Student: On the bacterial small ribosomal subunit protein uS15, one lysine juts from a helix into a ring of loops from our antibody Fv. Here are the sequences, each numbered sequentially along its chain.

Target: MSLTAETKKEVFKKHNSKEADTGTAEGQIALFTAKIAEITEHLKANKKDLASQRALVLIVGRRRRLLKYLHSKDIERYRAIIKKLNLRK

Starting Fv: VH: EVQLVESGGGLVQPGGSLRLSCAASGFNFIEHSIHWVRQAPGKGLEWVASIKAYSGKTYYADSVKGRFTISADTSKNTAYLQMNSLRAEDTAVYYCARDEIILLGGIAFVIDYWGQGTLVTVSS VL: DIQMTQSPSSLSASVGDRVTITCRASQSIDRYLAWYQQKPGKAPKLLIYSASNLQSGVPSRFSGSRSGTDFTLTISSLQPEDFATYYCQQDYGLVWTFGQGTKVEIK

The predicted pose of the binder on its target:
């Protein structure tokens, strides 16, 4: 199944009770995860796109820092989002 | 740990159909592509198909175009290979594989995990 | 589809020998070439990516090089555990291809 607008909605729904709720740390982490997947697929066809390579590095860093923040502030929410999105490290 | 577990292989007559499954665990499915790679008995590796889990875009080797369909169900972290109009030359062990992007020192996409394989035998 | 032509198809060598395996691409693939090792009854294992970069945990006796569309895997001193079949694989495009394989046998 393709990762279209419908699949992006499923990622957000898996984390939130409402679609497109980006006001929470969990919502932001889900958006970064979808964006990482999108940029990774773009790079597979466009390996010399240095701007997208840089964007990928940056958004991976942003997601990592937000996960670290959530880990420090609310371990149970951190564990829930890690499990829900199957994120490692 | 990352795991890929194939299932659905078996014996089938020429012209028949089979559906293979690849159950994935231990990683975020949408960030990767899933590949099918086959190996006929005593022969080399042949790449068959891939699906980008995020977009659902699919790609096929010329040898299987029009007969095989790769798909994925992201809610189940599972990829599928629907094989139709099977021929004797499709007899092989079918591996499921995950690719990963490497950004260190440039960009590369590699297969970093393989399943155990499932045998498909196409015989009269 | 991009064809990857490996040579030789098989070779026999003794422990301690230097072994060289060659892979030629049917068109330019830049450096987007990986080498895999497959032991009997097992799934393949990544050795080299981007033509010359050694994967983590792979012994330093393995190396890869590129000259144009010709790629080489070298084992500087063959060990008993290196008995296996080796495959090159291009990741240049969205459709991937493997070479035919090179079986390395111990004399």
């Amino acid at each position: 199944m393709s990762l279209t607008a419908e699949t992006k909605k499923e990622v957000f729904k898996k984390h939130n009770s409402k679609e497109a709720d980006t006001g929470t740390a969990e919502g932001q982490i889900a958006l970064f995860t979808a964006k990482i997947a999108e940029i990774t697929e773009h790079l597979k066809a466009n390996k010399k796109d240095l701007a997208s390579q840089r964007a990928l590095v940056l958004i991976v860093g942003r997601r990592r820092r937000l996960l670290k923040y959530l880990h420090s502030k609310d371990i149970e929410r951190y564990r829930a989002i890690i499990k829900k999105l199957n994120l490692r490290k | 740990e990352v795991q890929l577990v194939e299932s659905g292989g078996g014996l089938v007559q020429p012209g028949g159909s089979l559906r293979l499954s690849c159950a994935a665990s231990g990683f975020n499915f949408i960030e990767h592509s899933i590949h099918w790679v086959r190996q006929a008995p005593g022969k080399g590796l042949e790449w068959v198909a891939s699906i980008k889990a995020y977009s659902g875009k699919t790609y096929y080797a010329d040898s299987v175009k029009g007969r095989f369909t790769i798909s994925a169900d992201t809610s189940k972290n599972t990829a599928y290979l629907q094989m139709n109009s099977l021929r004797a030359e499709d007899t092989a062990v079918y591996y499921c594989a995950r690719d990963e992007i490497i950004l260190l020192g440039g960009i590369a996409f590699v297969i970093d995990y393989w399943g155990q394989g499932t045998l498909v035998t196409v015989s009269s | 589809d991009i064809q990857m032509t490996q040579s030789p198809s098989s070779l026999s060598a003794s422990v301690g020998d230097r072994v060289t395996i060659t892979c030629r691409a049917s068109q330019s693939i830049d450096r987007y070439l990986a080498w895999y090792q497959q032991k009997p009854g097992k799934a393949p294992k990544l050795l080299i990516y981007s033509a010359s970069n050694l994967q983590s945990g792979v012994p330093s006796r393995f190396s890869g090089s590129r000259s144009g569309t010709d790629f080489t895997l070298t084992i500087s001193s063959l060990q008993p555990e290196d008995f296996a079949t080796y495959y090159c694989q291009q990741d240049y495009g969205l459709v991937w291809t493997f070479g035919q394989g090179t079986k390395v046998e111990i004399k």

Tutor: That is the target's Lys44, salt-bridged to VH Asp99. All structures and binding effects here are a model's predictions, not measurements. Each step is compared with the template, the best design so far.

Student: Does VH E31Q damage the interface?

Tutor: No, predicted binding holds. In CDR-H1, Glu31 forms a salt bridge with the target's Arg63. Gln31 hydrogen-bonds there instead and still touches Ile36 and Ala37, so the charge seems dispensable. The template stays.

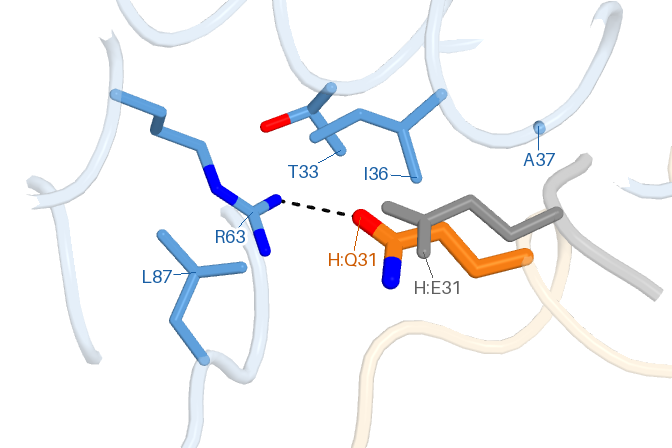
VH E31Q near Ile36, Ala37 and Arg63, with the old side chain gray, the new one orange and target residues blue. Dashes in these pictures mark polar contacts in a single prediction; the text follows the consensus of the predictions, so the two can differ.

Student: Weaker or stronger with VH K52R?

Tutor: Stronger, by prediction. This CDR-H2 residue stays against the target's Glu41, loses a hydrogen bond to its backbone and trades Lys44 for Thr40. VH Lys57 gains a salt bridge to Glu41, so the benefit may come through neighbors. This becomes the template.

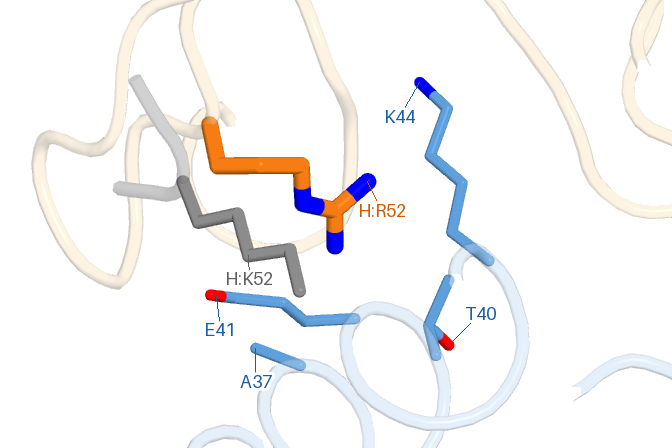
VH K52R with target Thr40, Glu41 and Lys44.

Student: Is VH N28V likely to make it stickier?

Tutor: Yes, likely stickier. Asn28 hydrogen-bonds to the target's backbone at Leu85 and Asn86. Val28 instead nestles against Leu85 and Leu87, while the VH Ala24 and Gly26 backbones pick up Asn86. A nonpolar side chain plausibly suits those leucines. We keep it.

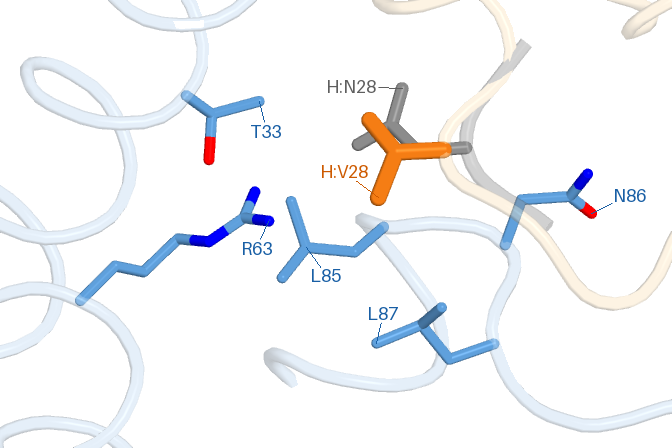
VH N28V with target Leu85, Asn86 and Leu87.

Student: Should VH F27Q/D99E/I107T with VL L94I leave binding intact?

Tutor: It changes much for the worse in the model. Glu99 and Ile94 still reach the target's Lys44. In CDR-H3, Thr107 hydrogen-bonds to Gln53 but gives up isoleucine's packing against Leu43 and Lys47. That may hurt, though no mutation is isolated.

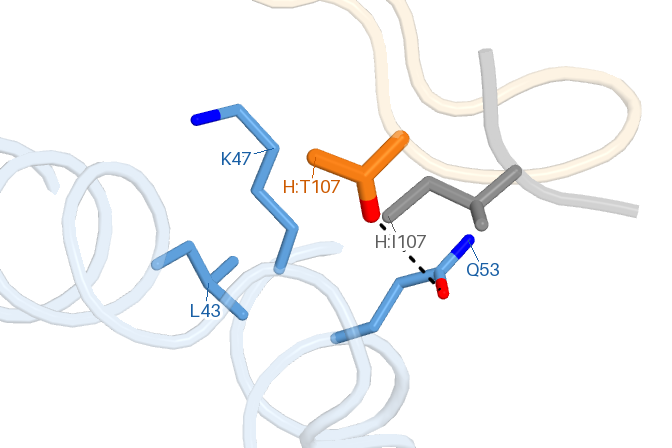
VH I107T with target Leu43, Lys47 and Gln53.

Student: Does VH S33L/R52S/S55E with VL D30Y harm the interface?

Tutor: Yes, predicted binding suffers badly. The Fv shifts, and these positions lose their hold on the target's Lys44, Glu41 and Lys48. Glu55 might be repelled by Glu41, or Leu33 might crowd Lys44, but the causes cannot be separated.

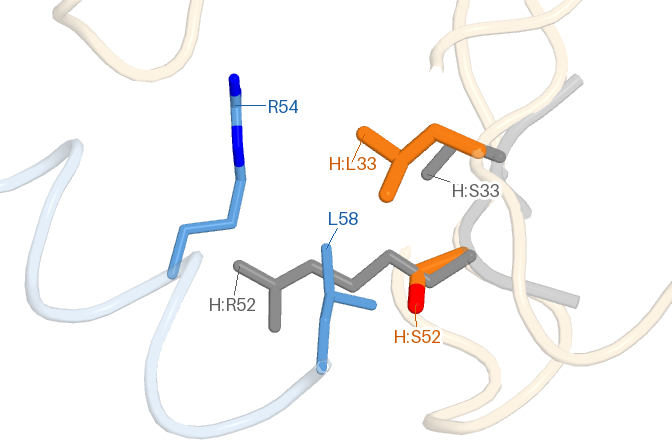
VH R52S/S33L near target Arg54 and Leu58, with the old binder laid onto the new pose.

Student: Stronger or weaker with VH D99E/I107V and VL Y32E/W96Y?

Tutor: Predicted stronger. Glu99 keeps the salt bridge to the target's Lys44, and Val107 keeps isoleucine's contacts. Glu32 in CDR-L1 adds a salt bridge to Lys47, and Tyr96 in CDR-L3 hydrogen-bonds to Lys44 where tryptophan only packed. Polar partners for both lysines may explain it, but the credit is shared. All four enter the template.

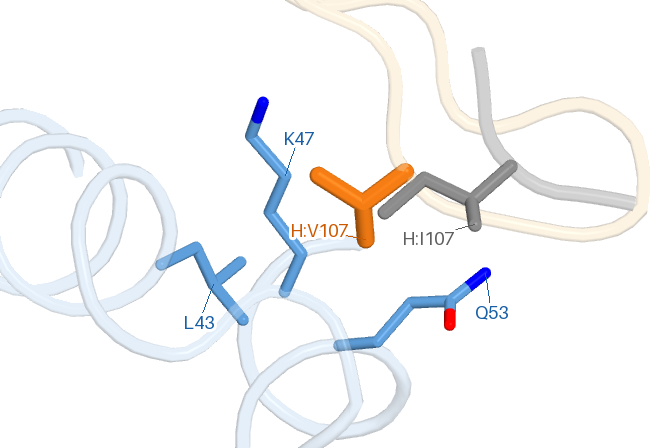
VH I107V with target Leu43, Lys47 and Gln53.

Student: Would VH R52L make it stickier?

Tutor: No, likely unchanged. Leucine loses the salt bridge that Arg52 now makes with the target's Glu41, but still lies against Glu41 and Lys44. New backbone hydrogen bonds from VH Tyr54 and Ser55 to Glu41 may compensate. We keep arginine.

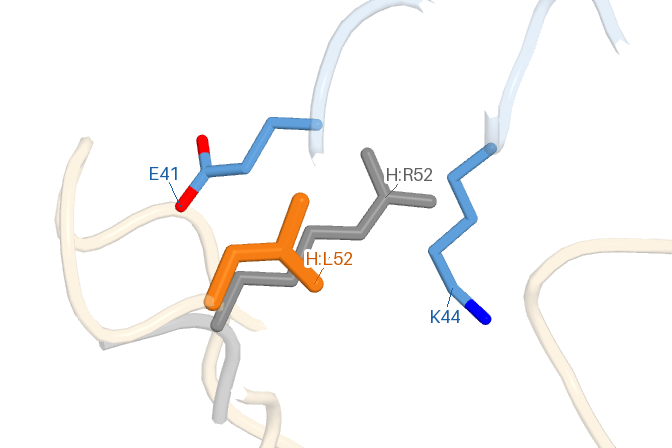
VH R52L with target Glu41 and Lys44.

Student: Should I expect VH G106S to change binding?

Tutor: Expect it intact. Glycine and serine both only graze the target's Gln53, and a new backbone hydrogen bond from VH Gly105 to that residue brings no clear gain. Glycine stays.

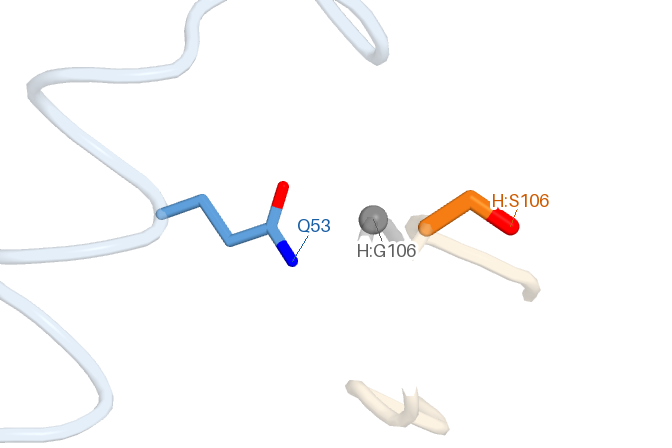
VH G106S beside target Gln53.

Student: Does VH F109Q damage the interface?

Tutor: Yes, binding likely suffers severely, and the model cannot place the Fv reliably. In CDR-H3, Phe109 lies across the target's Thr40, Leu43, Lys44 and Lys47. Lysines have long nonpolar stems, and polar glutamine presumably cannot cover this patch as a ring does.

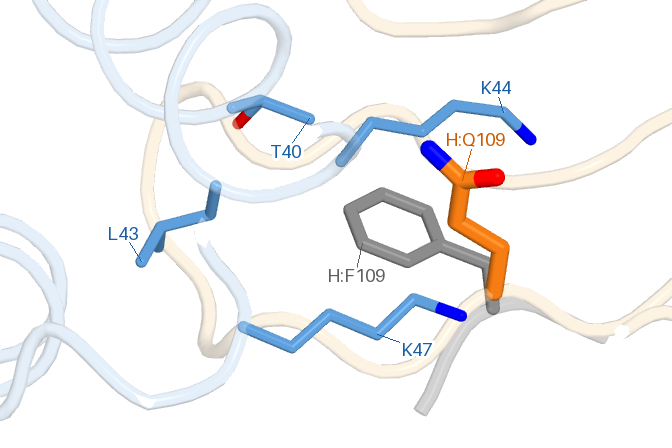
VH F109Q laid onto the earlier pose, with target Thr40, Leu43, Lys44 and Lys47.

Student: Weaker or stronger with VH V107R?

Tutor: Weaker, by prediction. Arginine still touches the target's Leu43 and Lys47 but loses Gln53 and brings positive charge close to Lys47. Repulsion is a plausible cause, and VH Phe109 also loses contact with that lysine.

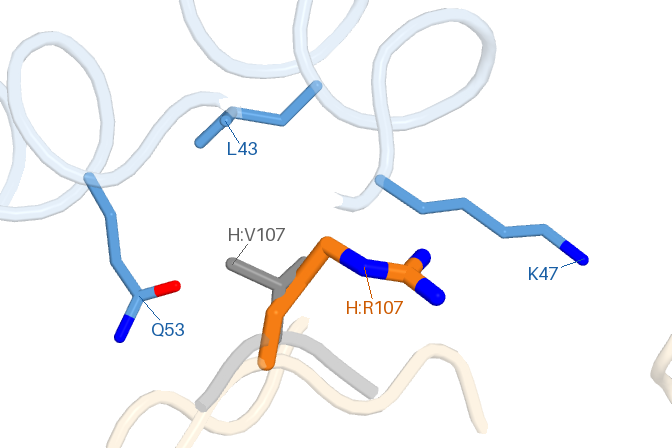
VH V107R with target Leu43, Lys47 and Gln53.

Student: Is VH R52S alone likely to add stickiness?

Tutor: No, likely unchanged. Serine replaces arginine's packing and salt bridge with a hydrogen bond to the target's Glu41. This suggests it does not by itself explain the large drop in step five. The template stands.

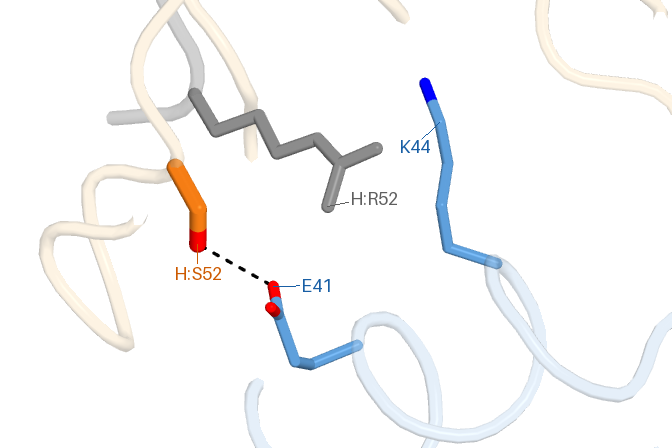
VH R52S with target Glu41 and Lys44.

Student: Will VH F109Y leave binding intact?

Tutor: Intact, in the model. The ring still covers the target's Leu43, Lys44 and Lys47, and tyrosine adds hydrogen bonds to the backbone of Thr40 and Lys44. Some neighboring contacts lapse, and we keep phenylalanine. Compared with glutamine, this suggests the ring is what matters.

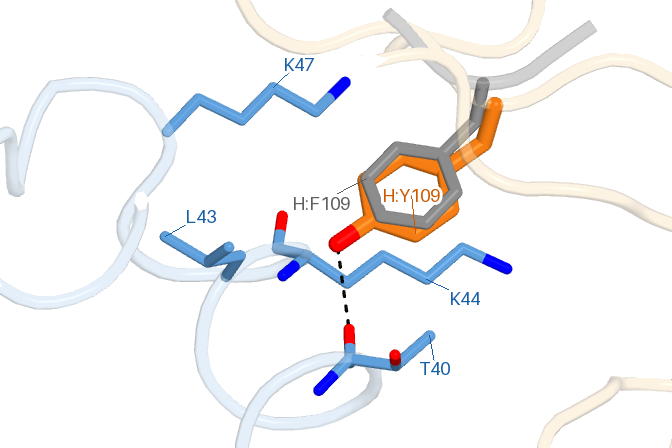
VH F109Y with target Thr40, Leu43, Lys44 and Lys47.

Student: Does VH I101L hurt the interface?

Tutor: No, binding likely holds. Ile101 in CDR-H3 touches the target's Thr40 and Leu43, while leucine keeps only Thr40. Either nonpolar shape seems adequate, and isoleucine stays.

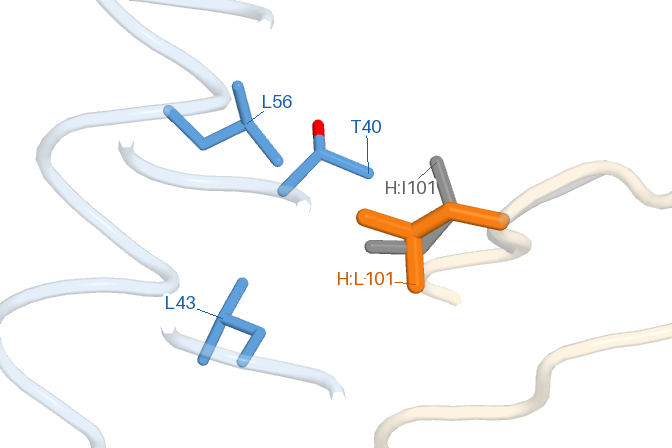
VH I101L with target Thr40, Leu43 and Leu56.

Student: Stronger or weaker with VH Y54Q/L103Y/G106S and VL Y96L?

Tutor: Predicted weaker. Gln54 keeps the target's Ala37 but loses Glu38 and Glu41, and Leu96 drops the hydrogen bond to Lys44. Tyr103 extends to Val60, yet the Fv shifts and backbone bonds to Asn86 break. G106S is neutral alone, so suspicion falls on the others or the combination.

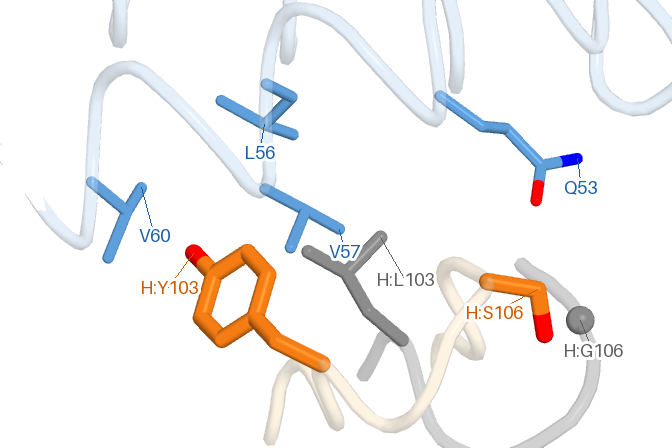
VH L103Y/G106S with target Gln53, Leu56, Val57 and Val60.

Student: Would VH G106I make it stickier?

Tutor: No, likely unchanged. Glycine only brushes the target's Gln53, and isoleucine finds no lasting contact, so the extra bulk apparently goes unused. We leave it out.

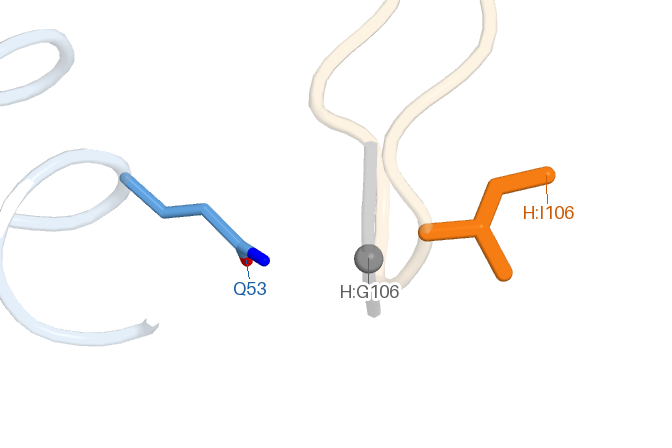
VH G106I near target Gln53.

Student: Should I expect VH V28P/R52S/E99D/V107I to change binding?

Tutor: Yes, much for the worse, the model predicts. Each position keeps a target partner, but the Fv shifts and VH Ala24, Gly26 and Asn77 lose their hydrogen bonds to Asn86. The other three residues are tolerated in earlier designs, so rigid proline may be distorting CDR-H1, though it is never tried alone.

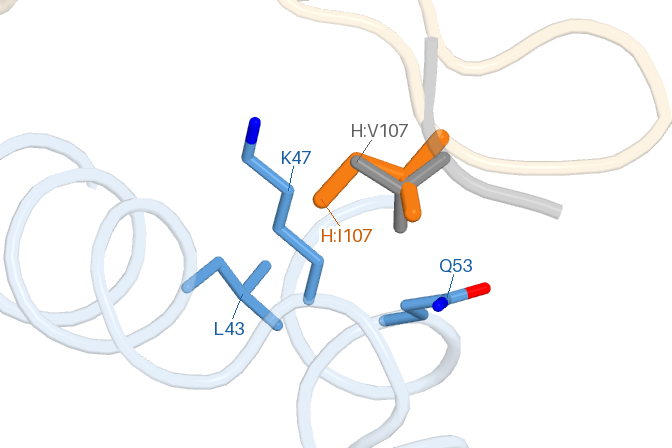
VH V107I with target Leu43, Lys47 and Gln53.

Student: Does VH Y54F damage the interface?

Tutor: No, predicted binding holds. This CDR-H2 ring still rests on the target's Ala37 and Glu38, though it loses Glu41. The hydroxyl seems unnecessary, and the template stays.

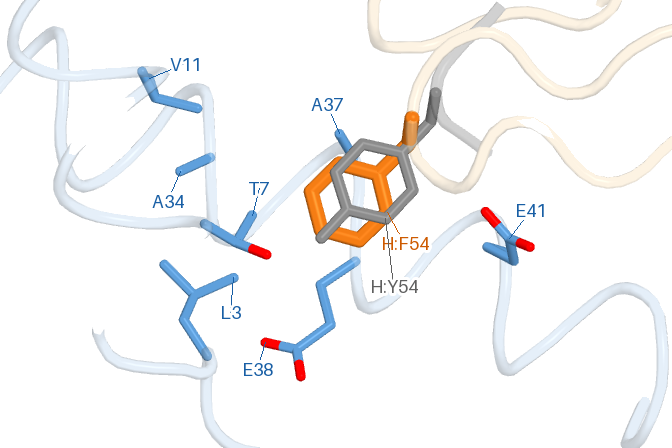
VH Y54F with target Ala37, Glu38 and Glu41.

Student: Which design is best overall?

Tutor: The template from step six, carrying VH N28V/K52R/D99E/I107V and VL Y32E/W96Y. It is predicted to bind far better than the start, with a confidently modelled interface.

Final Fv: VH: EVQLVESGGGLVQPGGSLRLSCAASGFVFIEHSIHWVRQAPGKGLEWVASIRAYSGKTYYADSVKGRFTISADTSKNTAYLQMNSLRAEDTAVYYCAREEIILLGGVAFVIDYWGQGTLVTVSS VL: DIQMTQSPSSLSASVGDRVTITCRASQSIDRELAWYQQKPGKAPKLLIYSASNLQSGVPSRFSGSRSGTDFTLTISSLQPEDFATYYCQQDYGLVYTFGQGTKVEIK

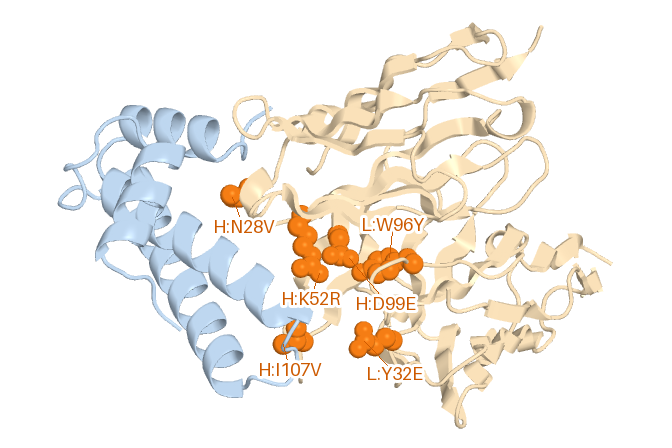
The final complex, with the target pale blue, the binder pale orange and side chains that differ from the start as orange spheres.

Student: So what does this target want from a binder?

Tutor: The predictions favor an aromatic ring at VH 109 over the target's Leu43, Lys44 and Lys47, flanked by aliphatic side chains at VH 101 and 107. They favor acidic or hydrogen-bonding partners for those lysines, as at VH 99, VL 32 and VL 96, although that evidence comes from combined mutations. They also favor valine at VH 28 against Leu87, with the nearby backbone free to bond to Asn86.

VH 31, 52 and 106 tolerate the single substitutions tried, and VH 54 accepts either phenylalanine or tyrosine. The predictions argue against losing the ring at VH 109, placing positive charge beside the target's Lys47, and combinations that pull CDR-H1 away from Asn86.